The target was an Arthrobacter nitrophenolicus response regulator with a CheY-like receiver domain and a winged-helix DNA-binding domain.

Target sequence (possibly a single domain): MSAEKTAVVIEDDQDIAGLIKGVLGLCGIEAHTTASGEVGVISARQQVPDIVVLDHGLPGLNGLDVLRRIRSFSNMPVLMLTGYPHLADEFMAAGANAVMTKPFRPRSLMEHAQDMLAPHEGGA

Starting minibinder: MSAVLRRLLEELRRRIRRSKVSGRTKRELFDLYRHAVQQAQAAPDNEPSIRKVQRLINQIAELVD

Modelled complex:
């Protein structure tokens, strides 16, 4: 059995969630989607995914709150999605590994996912 | 479903069918195509909703080339 990479995708927009799942699938990453930030935190804790793709613009528990909760128990890779590019520094300061603005190019998502999972990043 | 979206989806389907990618990749692209069909069928008949699905279709098309 090969080690398959998994993702938790936290995104309430069905168009975008389905696109992310499909793009990650092209990368060999099995994605599980949820529209709820609270469910997303639970899923991240229980499933221990290789990457979390996290939209900031969630109803209820927003993406920054979700990120902070994930950081209370893990340093797992988190890619933030935002419609507000000016928030990127705040997300990075809160512990995001990368930030991508919406609308995004699918190949940019592929590149971020591959980079976040690559073992040779930064020579360390 | 809007006539514009139907035409764009037919074009996307044709491009995926003609693509020279692996069978696994082609199946993933068709899954994305089916996702776009679902969103097009659910979209309200107004310009913002149609343009949103149009963007989704164009994003998927980038993966075919």

All structures and outcomes here are computed predictions, and none was measured in a lab.

The first step made two replacements in the binder's second helix, E28Q and L32M. E28 had rested against target G25 and L26, and L32 against target L19 and G22. Judged against the starting design, the pair conferred improved predicted binding, and this variant became the incumbent. Q28 kept the same neighbours, M32 stayed on G22 but left L19, and binder R55 drew back from target P103. These contacts did not explain the gain, and neither replacement could be credited alone.

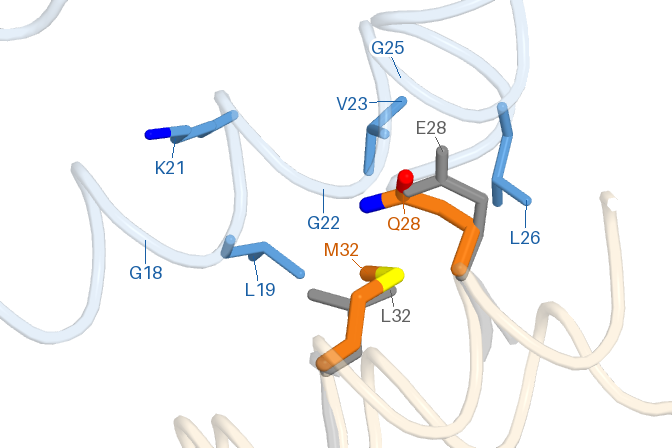
E28Q and L32M near target L19, G22, G25 and L26, with old side chains gray, new ones orange and target residues blue. Dashes in these pictures mark polar contacts in a single prediction; the text goes by what most predictions agree on, which may be fewer bonds.

Step two was Q39R, further along that helix, where the glutamine had lain against target Q14 and D15. This variant was predicted to bind more tightly than the incumbent and was carried forward. R39 kept that packing while adding a hydrogen bond to Q14 and a salt bridge with D15. A long, positively charged side chain probably suited this acidic patch.

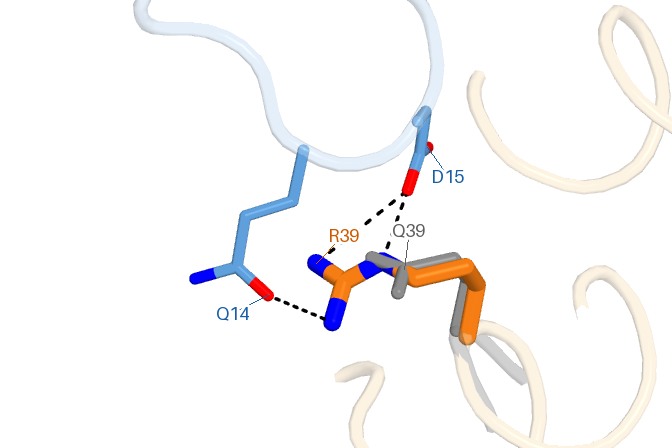
Q39R beside target Q14 and D15.

Step three combined K52I and L63F in the third helix. K52 had formed salt bridges with target D13 and D15, while L63 had touched target L26 and P106 and made a backbone hydrogen bond to target R107. Predicted affinity turned out much lower, so the incumbent stayed. The variant could not be placed reliably on the target. Losing the charge or crowding in a ring could each have been responsible.

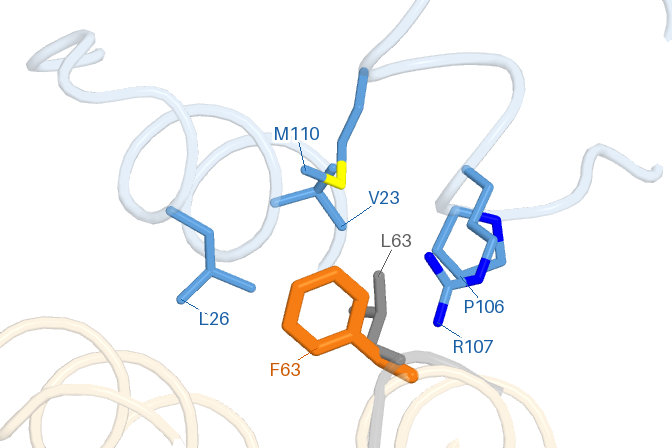
L63F among target V23, L26, P106, R107 and M110.

Step four paired L29F with R39I in the second helix. L29 had leaned on target L26, and R39 had engaged target Q14 and D15. For predicted binding, the pair was very harmful and was dropped. No dependable binding geometry emerged. Isoleucine could not supply arginine's polar interactions, although the larger residue at 29 may also have mattered.

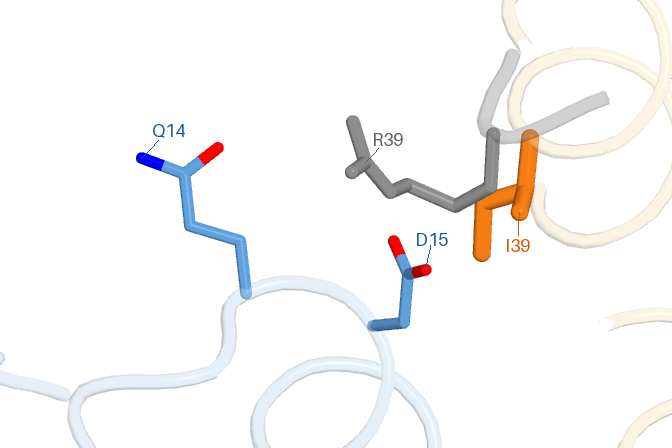
R39I beside target Q14 and D15.

Step five tried K52H alone, replacing the lysine that paired with target D13 and D15. Judged against the incumbent, it conferred greatly diminished predicted binding and was not kept. H52 touched and hydrogen-bonded to D15, but the salt bridges were gone. Binder H35 also lost its contact with target G18, and binder R39 let go of target Q14. Histidine, shorter and mostly uncharged at neutral pH, was probably a poor partner for the neighbouring aspartates.

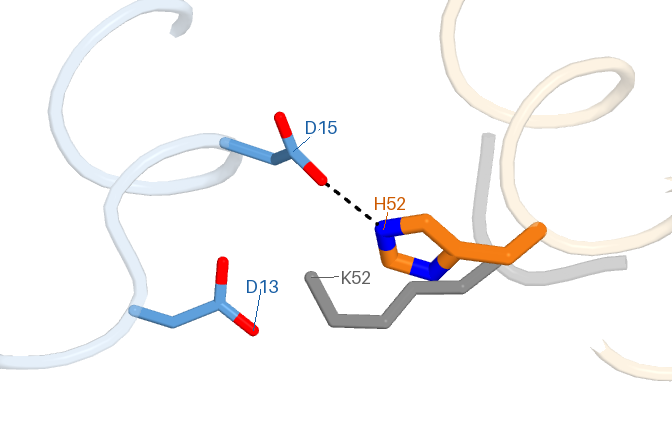
K52H with target D13 and D15.

Step six, K52L, replaced the same salt-bridging lysine with a hydrophobic residue. The variant was predicted to bind far less tightly than the incumbent and was set aside. Its position on the target was uncertain. Together with the histidine result, this suggested that position 52 needed a positive charge, which would also fit the earlier variant carrying isoleucine.

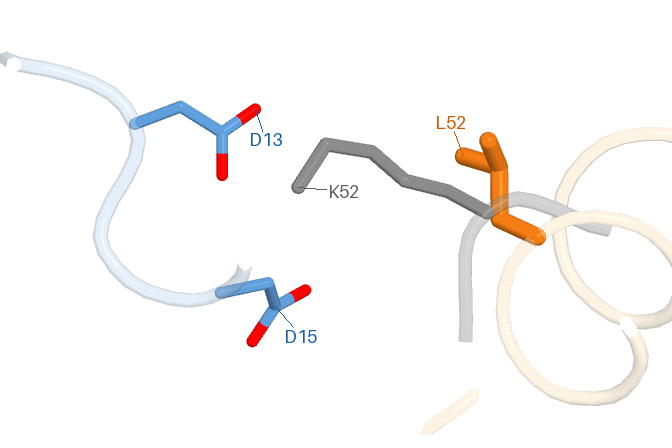
K52L with target D13 and D15.

Step seven made R24S in the second helix and R55K in the third. R24 had hydrogen-bonded to the backbone of target G25, whereas R55 only grazed target P103. Computed affinity turned out much lower, and both arginines stayed. Neither new residue held a lasting contact with the target, though binder E62 gained a salt bridge with target R105. Loss of the R24 hydrogen bond was a plausible cause, but the replacements were not tested separately.

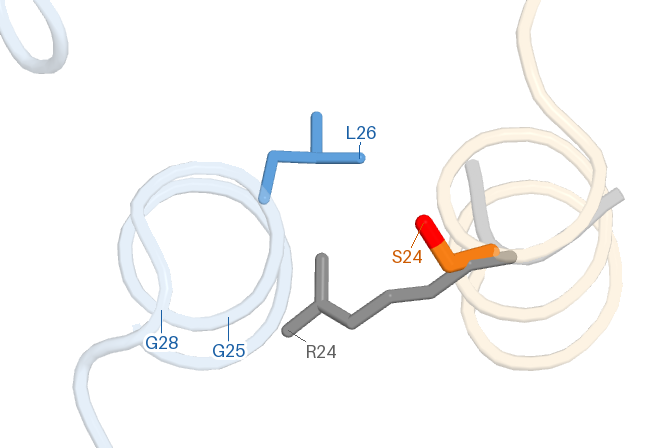
R24S near target G25, L26 and G28.

Step eight combined V4Y in the first helix with H35F in the second. V4 had made no consistent target contact, while H35 had hydrogen-bonded to the backbone of target D15 and lain over target G18. For predicted binding, the pair was beneficial, and both joined the incumbent. Y4 also stayed off the target, and F35 gave up the hydrogen bond and sat against D15 and G18. The phenyl ring may have fitted the flat patch that glycine leaves on a helix, but an indirect contribution from Y4 could not be excluded.

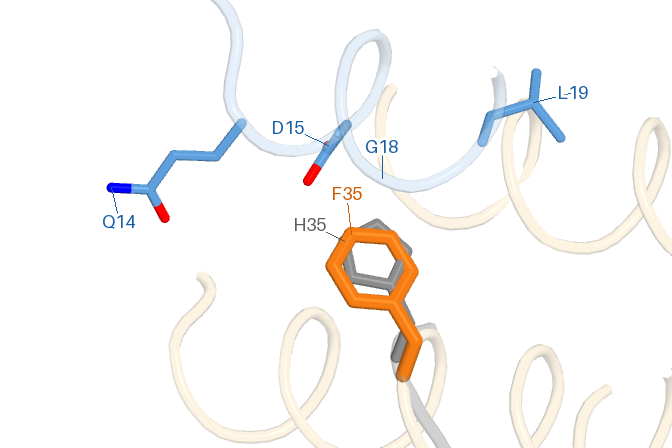
H35F with target Q14, D15, G18 and L19.

Step nine was V64T at the end of the third helix, where valine had just brushed target R107. Judged against the incumbent, it conferred essentially no change in predicted binding, and valine was retained. T64 brushed R107 just as lightly, while binder M32 lost its contact with target L26. A swap between similarly sized residues at the rim probably had little to disturb.

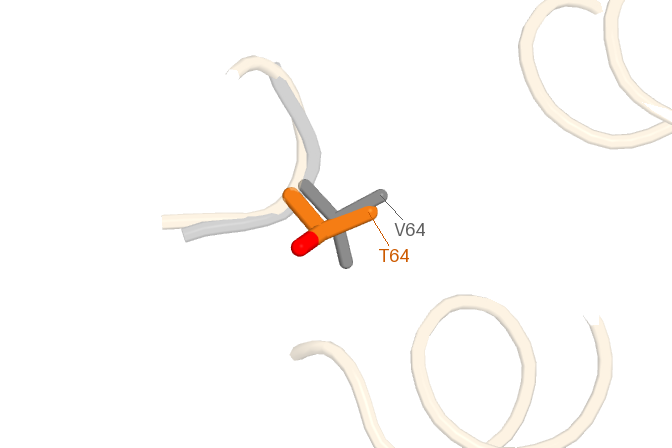
V64T, with no target residue near enough to be drawn.

Step ten made F35T and Q59G. F35 had covered target D15 and G18. Q59, in the third helix, had rested on target L19 and P106 and hydrogen-bonded to the backbone of target F104. This variant was predicted to bind much less tightly and was discarded. It gave no trustworthy arrangement of the complex. Both replacements removed packing surface, and glycine may also have loosened the helix.

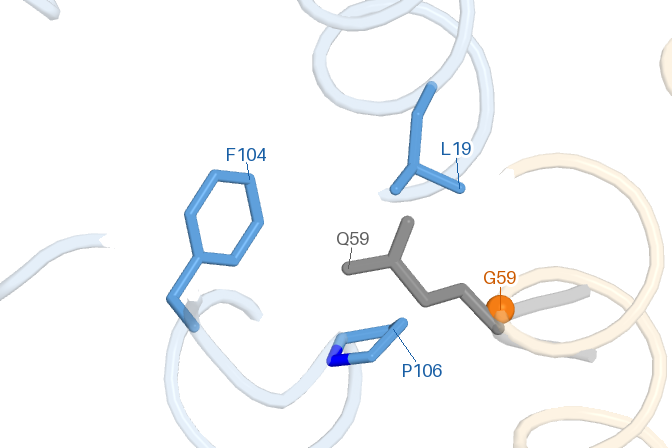
Q59G near target L19, F104 and P106.

Step eleven, Q59R, changed only that glutamine facing target L19, F104 and P106. Predicted affinity turned out about the same, so the incumbent stood. R59 still lay against L19 and P106 but lacked the hydrogen bond to F104. Arginine's long aliphatic stem could apparently stand in for glutamine, hinting that the hydrogen bond was dispensable.

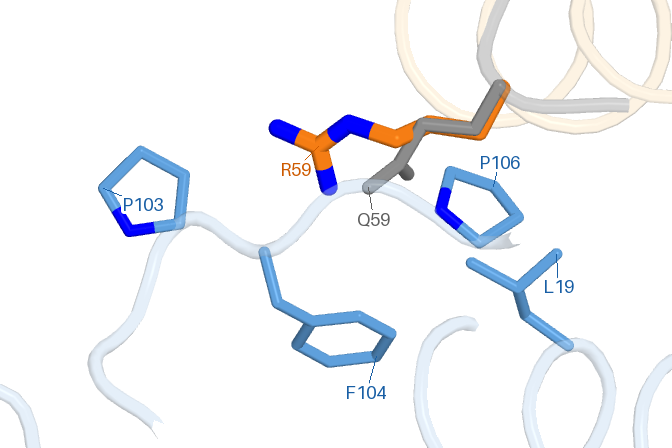
Q59R near target L19, P103, F104 and P106.

Step twelve put M32T and R39T into the second helix. M32 had touched target G22 and L26, and R39 had bonded with target Q14 and D15. For modelled binding, the combination was severely harmful and went no further. No reliable contacts could be read. Threonine is short and a relatively poor helix former, so it may have lacked the reach for either site, besides removing the charge at 39.

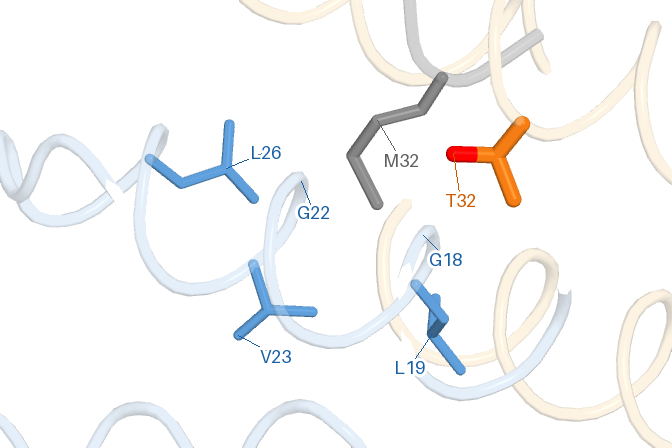
M32T with target G18, L19, G22, V23 and L26.

Step thirteen tried R39Y by itself, exchanging the arginine that hydrogen-bonded to target Q14 and paired with target D15. Against the incumbent, it conferred sharply diminished predicted binding, and arginine stayed. The prediction did not settle on a binding mode. Tyrosine could not form the salt bridge, and since uncharged glutamine had supported a defined interface earlier, the bulky ring may have been an added problem.

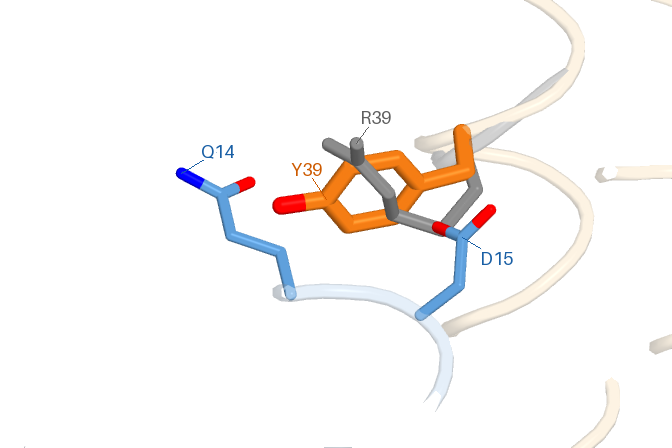
R39Y laid onto the earlier design's pose, beside target Q14 and D15.

Step fourteen made E62Y and L63M in the third helix. Both original residues had made backbone hydrogen bonds to target R107, and L63 had also nestled against target L26 and P106. The variant was expected to bind far less tightly than the incumbent and was not adopted. Its placement was unresolved. Possible causes were altered packing at 63 and the loss of a negative charge near target R105 and R107.

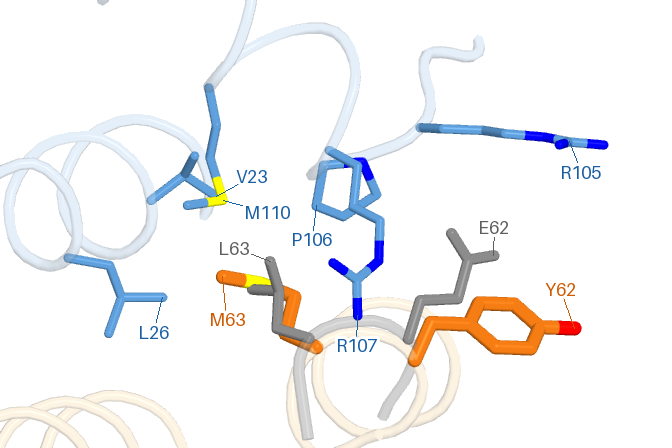
E62Y and L63M near target L26, R105, P106 and R107.

Step fifteen combined L29R and R39N, at the positions that had contacted target L26 and target Q14 and D15, respectively. Predicted affinity turned out far lower, leaving the incumbent in place. The complex was too uncertain to interpret. A charge beside the target's leucine could have been costly, as could a short, neutral residue opposite its aspartate.

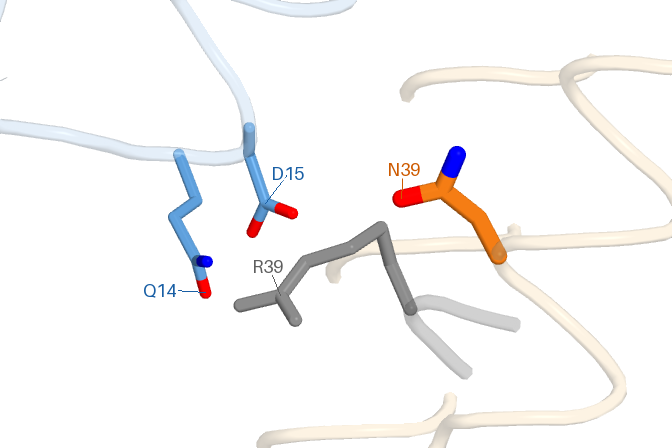
R39N beside target Q14 and D15.

Step sixteen paired L29Q with E62I. L29 had sat against target L26, and E62 had made a backbone hydrogen bond to target R107. For predicted binding, the pair was very harmful and was rejected. Q29 only skimmed L26, and I62 had no persistent target contact. Binder Q28 also lost its hydrogen bond to the backbone of target G22, and binder R39 its packing against target D15. The binder may have shifted as a whole, though either replacement could have caused that.

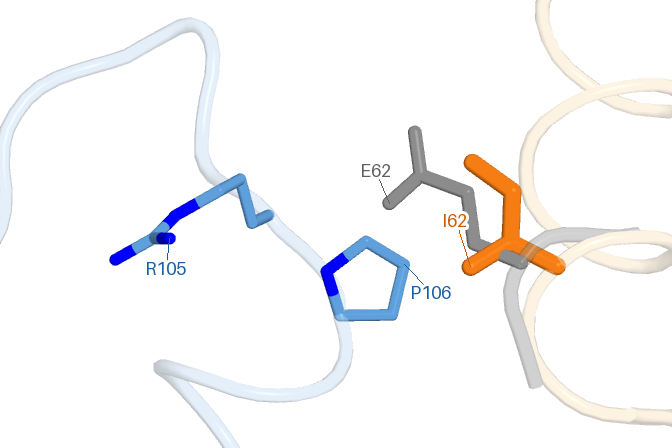
E62I near target R105 and P106.

Step seventeen was L29V alone, shortening the side chain that met target L26. Judged against the incumbent, it conferred much weaker predicted binding, so leucine remained. V29 still touched L26, but packing was lost between binder Q28 and target G25, binder M32 and target L26, and binder R39 and target D15. Leucine's length and shape may therefore have helped seat the entire second helix.

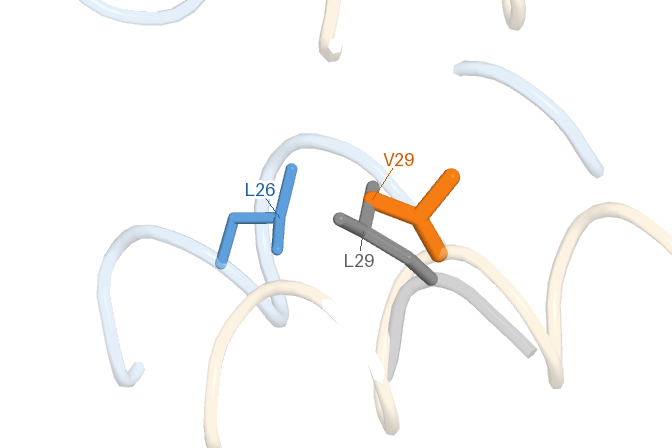
L29V beside target L26.

Step eighteen, D65N, changed the binder's C-terminal residue, which had made only glancing contact with target R107. The variant was predicted to bind about as tightly as the incumbent and was not taken forward. N65 made the same faint contact, suggesting that the side chain's charge contributed little here.

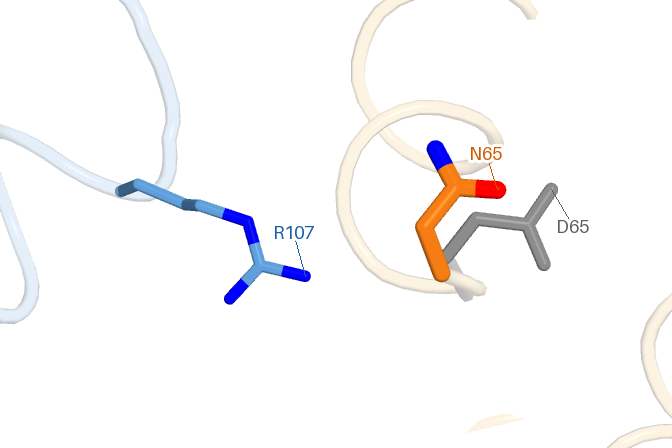
D65N beside target R107.

Step nineteen was Q59M, replacing the glutamine that touched target L19 and P106 and hydrogen-bonded to the backbone of target F104. Computed affinity turned out essentially unchanged, and glutamine stayed. M59 lay against L19, F104 and P106 without the hydrogen bond, and binder Q28 lost its bond to the backbone of target G22. As with arginine, a long side chain able to pack here seemed sufficient.

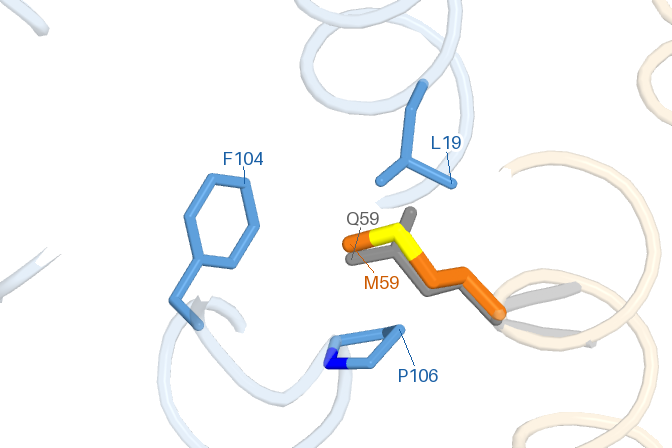
Q59M near target L19, F104 and P106.

The best design overall came from step eight and carried V4Y, E28Q, L32M, H35F and Q39R. It was predicted to bind far better than the starting design, with a confidently modelled interface.

Its sequence: MSAYLRRLLEELRRRIRRSKVSGRTKRQLFDMYRFAVQRAQAAPDNEPSIRKVQRLINQIAELVD

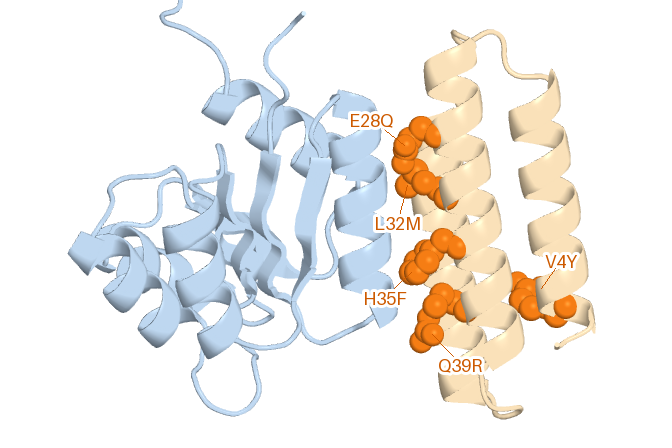
The whole final complex, with the target pale blue, the binder pale orange and side chains that differ from the start as orange spheres.

For this target, the predictions favored long, positively charged side chains facing its acidic patch, with binder K52 reaching target D13 and D15, and binder R39 reaching target Q14 and D15. Along the target helix bearing G18, L19, G22 and L26, they favored mostly hydrophobic packing, most clearly from leucine at binder position 29. Binder Q28, M32 and F35 also lined that surface, though each arrived as part of a pair, and binder L56 contacted target D15 and L19 but was never varied. Binder E62 and L63 held the region around target P106 and R107. Like binder R24, they looked worth keeping, on evidence from paired replacements only.

There was more freedom at binder position 59, where glutamine, arginine and methionine served about equally, and at 64 and 65, which accepted conservative swaps. The predictions argued against histidine or leucine at 52, tyrosine at 39 and valine at 29, and, less directly, against short side chains at 32, 35, 39 and 59.